# Side-chain swaps in a minibinder against a DNA polymerase V subunit

The target was the translesion error-prone DNA polymerase V autoproteolytic subunit.

Target sequence: MHLFLSRSNMPVAVSTLIEIRVPLVGPFVHAGFPSPADDFIEEMIDLNRELIKNPISTYLWRVVGDCMMDVKIFPGDVVVVDRSLIPKHRDVVLVMVDGEPTLKRLNRRGGVMLLHNENAKLPPFTLAEGTEIAIWGVVTDTIRKIRN

Starting minibinder: DRPAEEWEGKINGTPVLLVDVSELTRREARRAVREAIERAKRAGRIGLVIIVIKDGEVVAKIRIE

Folding the sequences together gives this model.
Amino acid sequence: MHLFLSRSNMPVAVSTLIEIRVPLVGPFVHAGFPSPADDFIEEMIDLNRELIKNPISTYLWRVVGDCMMDVKIFPGDVVVVDRSLIPKHRDVVLVMVDGEPTLKRLNRRGGVMLLHNENAKLPPFTLAEGTEIAIWGVVTDTIRKIRN
Amino acid sequence: DRPAEEWEGKINGTPVLLVDVSELTRREARRAVREAIERAKRAGRIGLVIIVIKDGEVVAKIRIE
């Protein structure tokens, strides 16, 4: 299952798009979009490409897997990942394991760094020799899926 | 018409509503976004940012004020 119907299970950048402001009350209640007609979404995509001027550090990732259920991060939730943060002891981090994103708890003591699942029903996380692993970013928020 | 998938929470203290319109037609997407805005306005959600997502990209950010 693809996050946001993308072709990959990769985090999605939260762009620096200019916010469209919609008044709570006022004469523009029915015209809350910058452009009328059927091409509203396509117009916003074009503006986004024109307006990104700062480094993007914040990303959204739809959780796949059950690694972090004991800390209430469930499959189908979305996590907010900040790539500008230096990971610290006890952070929840998004790591790339052979290029595939997953979540782990970071324990860092002195020169030793360990990654753990937070799900007592799972075996301890271990790495096969030769597996490439990299911390990609720090989880700062969890956004809950709304049941429709 | 199909409903959009939605998520609610905060990004760095700012209340957000994520709305995924990837599987929707243009008409359905417009309706889903309009309805999300109207729900937020009826609930008085001043400061809420609605983030519209299509095909793995954020395509709009809409602030209720």

All structures and changes in binding described here were computed, not measured.

## The binder's first two strands and its helix

The first step, W7L in the binder's first strand, ranked worse than the starting design. Trp7 had lain against the target's Arg62, Asp77, Val78, Ile143, Arg144 and Lys145 and formed a hydrogen bond to the backbone of Gly76. Leucine kept most of these neighbors but lost Arg62 and, having no ring NH, the hydrogen bond. The site probably suited the reach and the donor group of tryptophan, and a new contact between binder Arg30 and target Asp38 did not compensate.

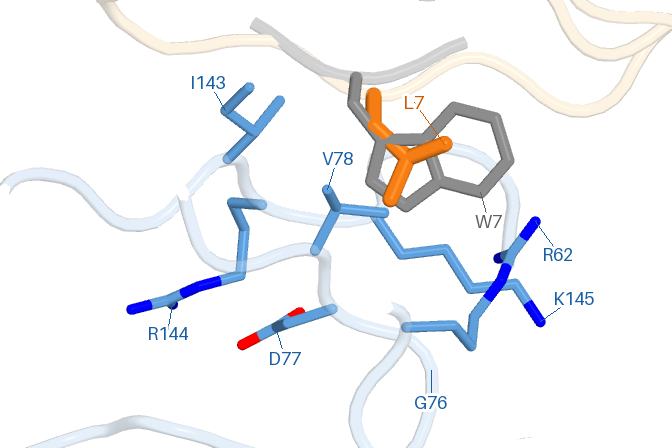
W7L, with the old side chain in gray, the new one in orange and target residues, including Arg62, Gly76 and Val78, in blue. Only one of the repeated predictions is pictured each time, with dashes for its possible hydrogen bonds; the text goes by what most predictions agree on, which may be fewer bonds.

L18I, in the second strand, left the ranking about the same. Leu18 had rested on a hydrophobic patch formed by the target's Leu60, Val78 and Ile143. Isoleucine gave up Val78 but held the rest, apparently an adequate fit for an equally greasy side chain. The starting design remained the current lead.

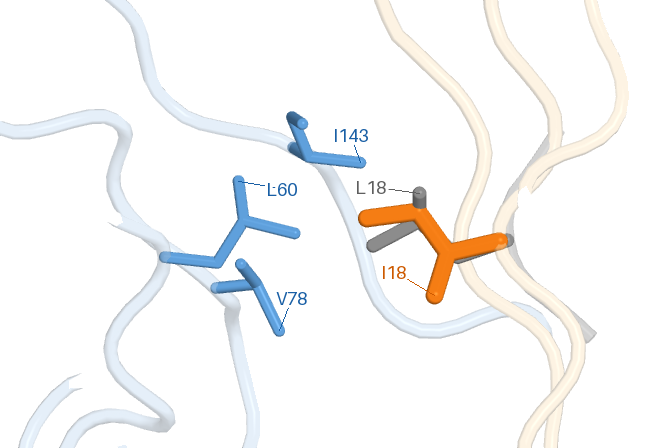
L18I beside the target's Leu60, Val78 and Ile143.

The next step paired E6Q in the first strand with I37A in the helix, and it ranked better. Gln6 kept the backbone hydrogen bond and the packing that Glu6 had made with target Ile146. Ile37 had only grazed target Val22, whereas Ala37 sat against target Phe28 in a shifted pose. Binder Lys61 and Arg63 stopped packing against target Glu19, and Lys61 lost its hydrogen bond to target Ser15. Neither swap could be credited alone, and both were carried forward in the current lead.

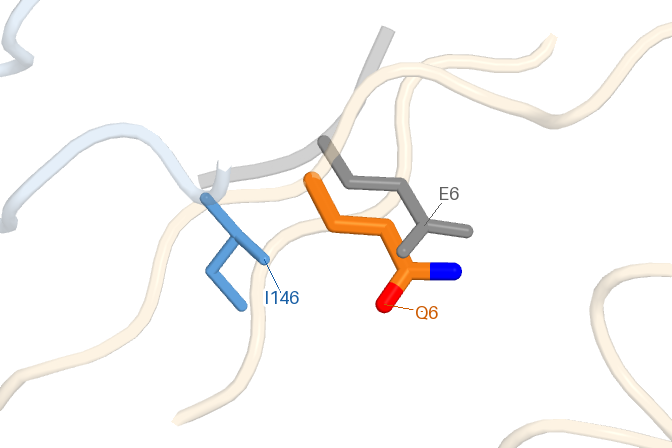
E6Q next to the target's Ile146.

W7Y, together with the reversal A37I, was computed to be highly unfavorable. Tyr7 still met the target's Val78, Arg144 and Lys145, but lost Arg62, Asp77, Ile143 and the bond to Gly76. Ile37 traded target Phe28 for a faint touch on Val22, and the binder moved, gaining some packing along its fourth strand. Tyrosine seemed an incomplete substitute for the broader indole ring, though either swap could have contributed to the drop.

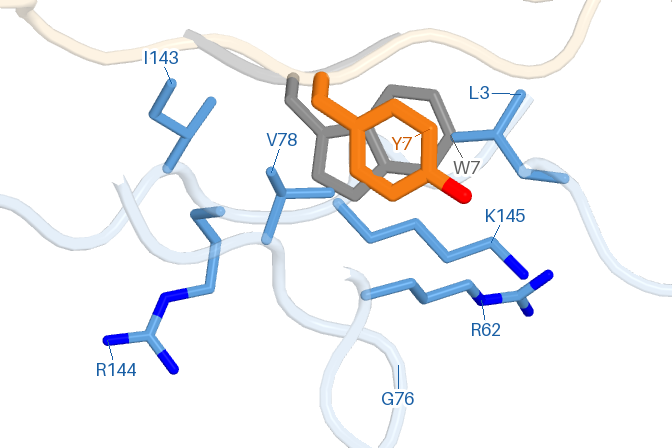
W7Y among target residues including Arg62, Val78, Arg144 and Lys145.

D20A, in the second strand, ranked worse. Asp20 had been at the edge of contact with target Arg62, while alanine found no lasting partner. The pose changed, and binder Gly56 gained a backbone hydrogen bond with target Leu5. Because opposite charges attract even without close contact, the aspartate may have mattered more than its light touch suggested.

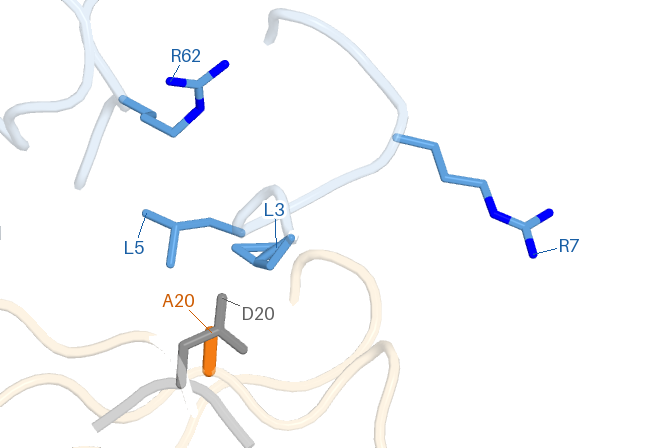
D20A with the target's Leu3, Leu5, Arg7 and Arg62.

## The fourth strand and the rest of the sheet

Combining L18D in the second strand with K61N in the fourth ranked far worse. The variant could not be placed reliably on the target, so its contacts were unknown. In the current lead, Leu18 covered the target's Leu60, Val78 and Ile143, and Lys61 made backbone hydrogen bonds with target Ile18 and Ile20. Putting a carboxylate on a hydrophobic patch was a plausible cause, but its effect was not separated from that of K61N.

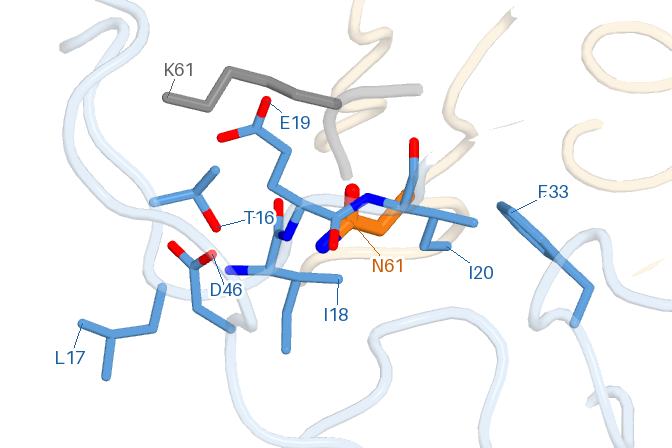
K61N, overlaid on the earlier design's pose, near the target's Ile18, Glu19 and Ile20.

E8D in the first strand and R63I in the fourth were jointly computed to be very unfavorable. Like Glu8, Asp8 bonded to the backbone of target Arg144 and leaned on Ile146. Ile63 preserved the backbone bonds to target Ile20 and Val22 and removed a positive charge near Arg21, but replaced a salt bridge to Glu19 with simple packing. As the binder shifted, its Lys61 took over that bridge and its Arg30 paired with target Asp38. These offsetting changes did not explain so large a drop.

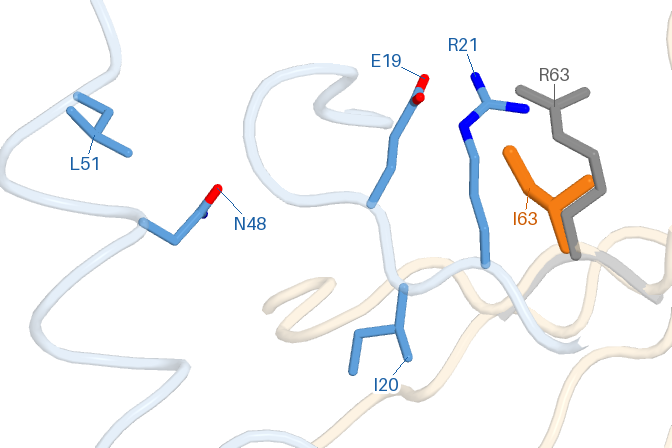
R63I alongside target residues including Glu19, Ile20 and Arg21.

The fourth-strand swap A60Q was computed to be roughly neutral and was not kept. Ala60 had just brushed target Ile18, and glutamine made no persistent contact, while binder Val16 reached target Ile143 in an altered pose. In that arrangement, the position seemed to have little to lose.

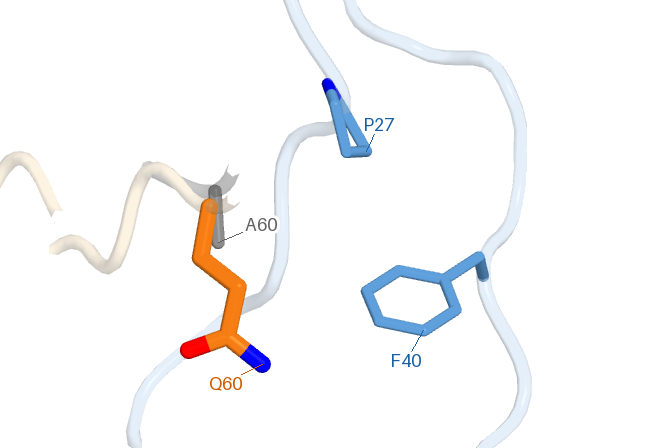
A60Q, with the old binder overlaid on the new pose, near the target's Pro27 and Phe40.

## Along the target's C-terminal strand

N12A, in the loop after the binder's first strand, ranked worse. The hydrogen bond to target Asp141 came from the backbone of residue 12 and survived the swap, so the contacts offered no explanation. Asparagine readily adopts turn conformations that are less comfortable for alanine, and it may have helped shape the loop.

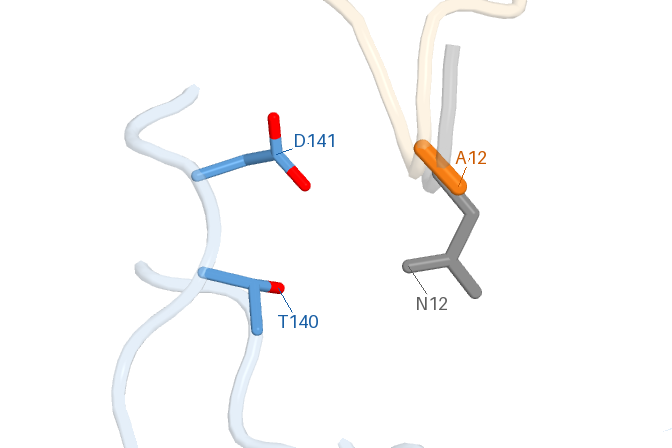
N12A beside the target's Thr140 and Asp141.

A step with two first-strand swaps, E5M and E8L, ranked far worse and yielded no dependable pose. Glu5 had formed salt bridges with the target's Arg62 and Lys145, which methionine could not replace. Glu8 had paired with the backbone of target Arg144 and touched Ile146. Removing acidic groups beside this basic surface was a likely cost, although the share of each swap was unknown.

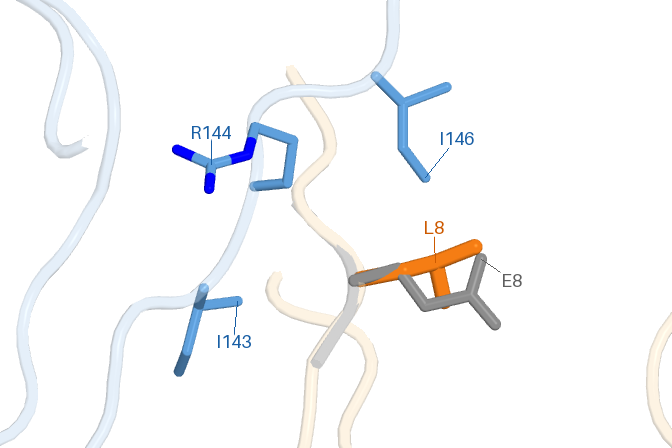
E8L, overlaid on the earlier design's pose, with the target's Ile143, Arg144 and Ile146.

## Around the target's Arg62 and the binder's helix

D20Q was computed to be unfavorable. The binder moved, and the slight contact of Asp20 with target Arg62 gave way to equally slight ones with target Phe4 and Leu5. A polar but neutral side chain had now fallen short just as alanine had, which pointed toward the negative charge as the useful feature.

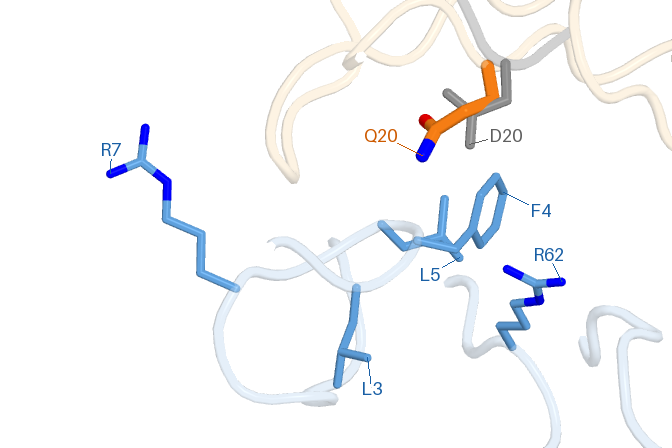
D20Q with target residues including Phe4, Leu5 and Arg62.

In the helix, R26M ranked worse. Arg26 had no stable partner on the target, whereas methionine settled against target Pro36 as the pose changed. The added contact did not account for the decline, and it showed that extra packing need not improve a design.

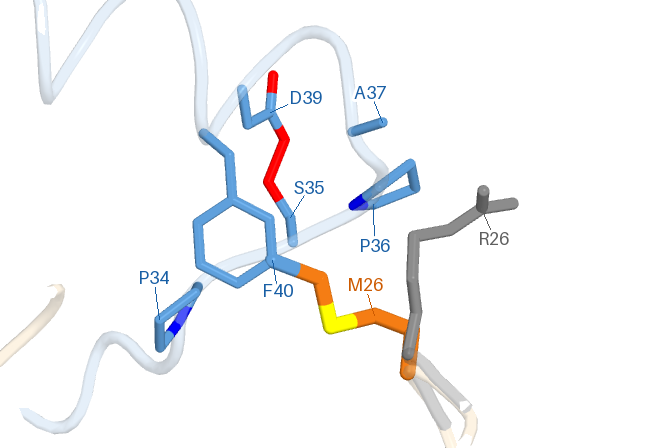
R26M near target residues including Pro34, Pro36 and Phe40.

Farther along the helix, A37K ranked better and became the current lead, with Gln6 retained. Ala37 had packed against target Phe28, while Lys37 only skimmed target Glu43. The binder repositioned, bringing its Val33 onto target Phe40. The gain may have come from this hydrophobic contact or from a loose attraction between the lysine and the glutamate, although no salt bridge formed between them.

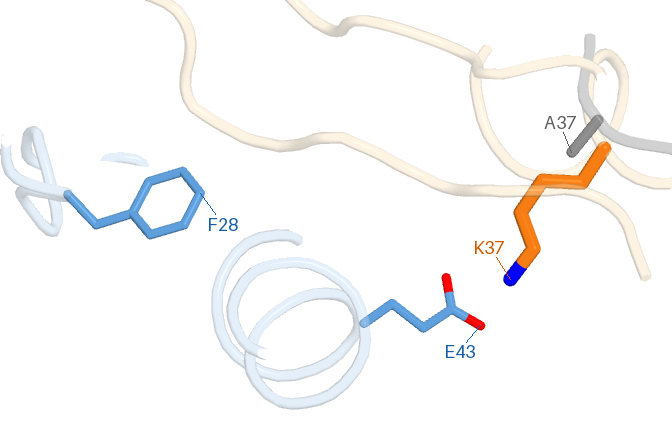
A37K with the target's Phe28 and Glu43.

E5L in the first strand and I62F in the fourth together ranked far worse than the current lead. Leu5 lost the salt bridges to the target's Arg62 and Lys145 and scarcely reached the arginine. Binder Ile62 had rested on target Phe40, and the bulkier phenylalanine met target Leu47 instead. This echoed the earlier loss of Glu5, but again a second swap prevented firm attribution.

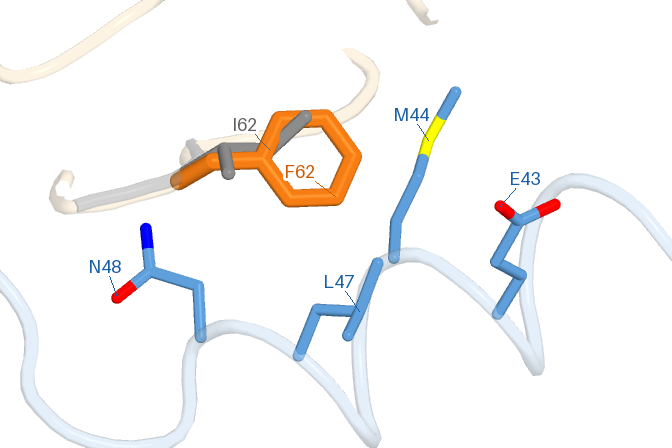
I62F, with the old binder overlaid on the new pose, near the target's Glu43, Met44, Leu47 and Asn48.

The helix swap R30Q was computed to be unfavorable. Arg30 had lain against target Ser35, which the shorter glutamine hardly touched, and binder Lys61 picked up target Leu47 in a shifted pose. Arginine's length may have helped here, as may its charge near the target's acidic Asp38 and Asp39.

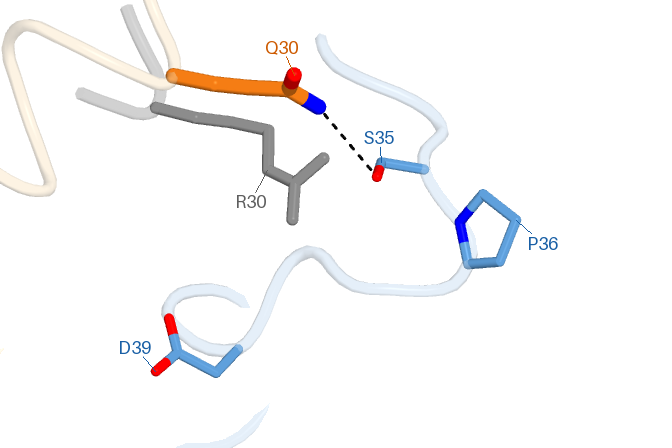
R30Q beside the target's Ser35, Pro36 and Asp39.

Back in the first strand, W7V ranked far worse, and no trustworthy placement emerged. Short, branched valine presumably could not span the surface that Trp7 covered, from target Arg62 and Val78 to Lys145, and its side chain had no donor for Gly76. As a lone swap, it reinforced the lesson of W7L that hydrophobicity was not enough at this position.

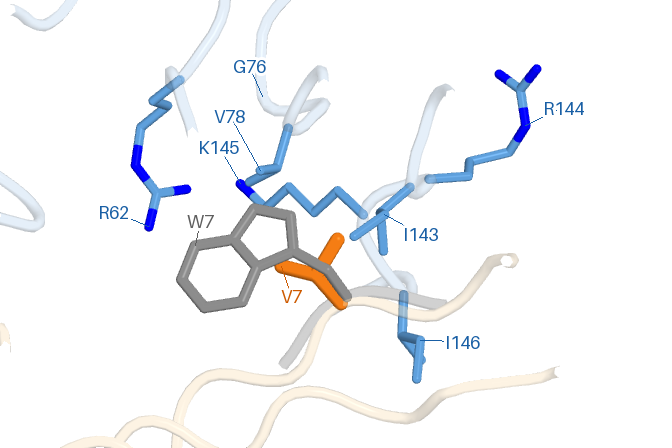
W7V among target residues including Arg62, Gly76, Val78 and Ile143.

D20W was computed to be strongly unfavorable. In the current lead, Asp20 now formed a salt bridge with target Arg62, and tryptophan exchanged it for packing against target Ile20. Binder Glu5 also stopped packing against target Lys145. New contacts from binder Ile53 to target Val22 and from binder Lys61 to target Leu47 did not make up the difference. Small, polar and aromatic replacements had all ranked lower, consistent with a need for the charge.

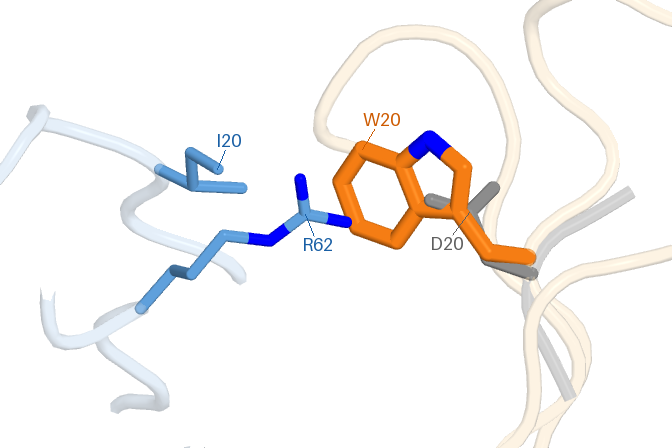
D20W with the target's Ile20 and Arg62.

With R26I in the helix, the design ranked far worse. Arginine and isoleucine alike made only glancing contact with target Pro34, while a change of pose brought binder Ile11 and Asn12 against target Leu51. The contacts left the result unexplained. Since methionine had also ranked worse, this position may have preferred a charged, water-friendly side chain.

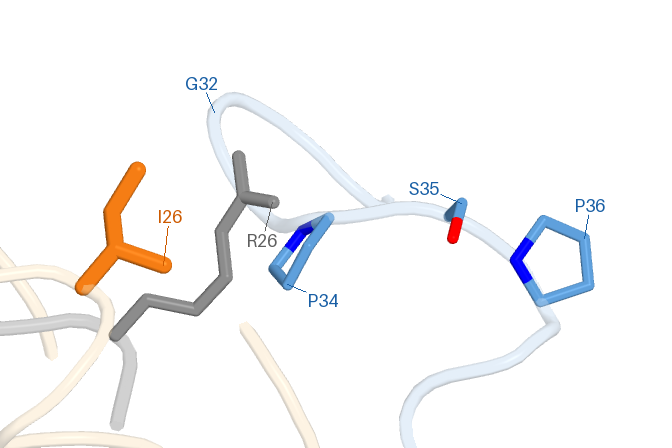
R26I near the target's Gly32, Pro34, Ser35 and Pro36.

Pairing W7L with I11N, both in the first strand, was computed to be highly unfavorable and left the pose uncertain. Leucine had already ranked below Trp7 in the starting design, where it lost target Arg62 and Gly76. Ile11 had covered the target's Val80 and Ile143, so a polar asparagine there may have added to the damage, though it was never tested alone.

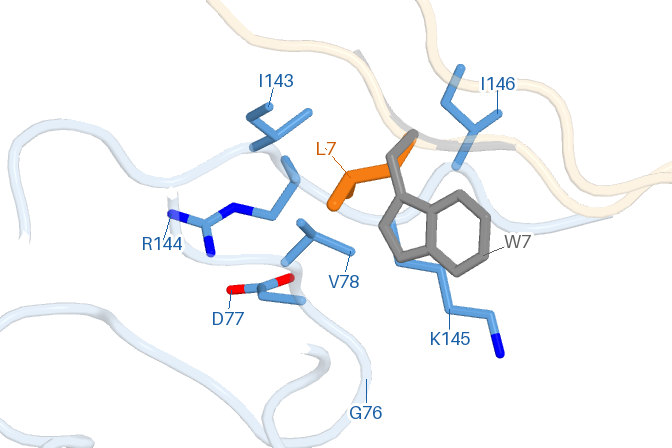
W7L, overlaid on the earlier design's pose, with target residues including Gly76, Val78 and Ile143.

## The whole interface

The best design was the one produced by the A37K step. It differed from the start by E6Q and I37K and ranked far better, with a confidently predicted interface.

Final minibinder: DRPAEQWEGKINGTPVLLVDVSELTRREARRAVREAKERAKRAGRIGLVIIVIKDGEVVAKIRIE

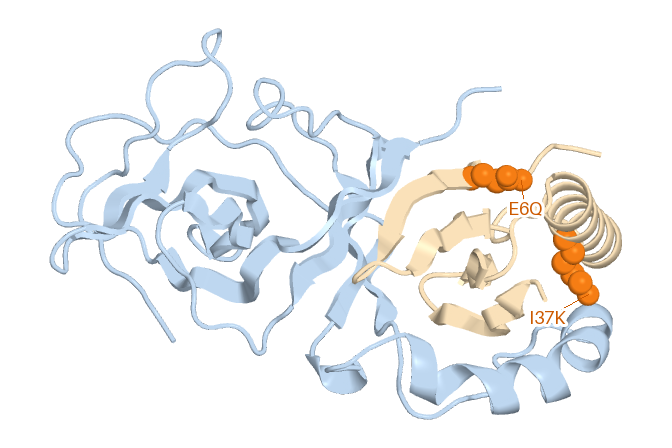
The final complex, with the target in pale blue, the binder in pale orange and the side chains that differ from the start as orange spheres.

The predictions favored a binder whose first strand paired with the target's C-terminal strand, through backbone hydrogen bonds from binder positions 6 and 8 to target Ile146 and Arg144. Trp7 was the best-supported anchor, combining broad packing with a hydrogen bond to target Gly76. Nearby, binder Ile11 and Leu18 covered the hydrophobic patch of target Leu60, Val78, Val80 and Ile143, with isoleucine tolerated at position 18. Acidic side chains suited the target's Arg62 and Lys145, a preference supported by single swaps at binder Asp20 but only by paired swaps at Glu5.

In the binder's helix, the predictions favored Arg26, Arg30 and Lys37, and in the loop after the first strand, Asn12 over alanine. Binder Val21, Ala29, Val33, Val59, Ala60 and Ile62 supplied compact nonpolar surfaces for the target's Phe33, Phe40 and Met44, although contacts on this side varied between poses and were a less certain guide. The changes to avoid, by these predictions, were shrinking binder Trp7, neutralizing Asp20 or Arg30, making position 26 hydrophobic and, more tentatively, removing the charge of Glu5 or putting polar groups at positions 11 and 18.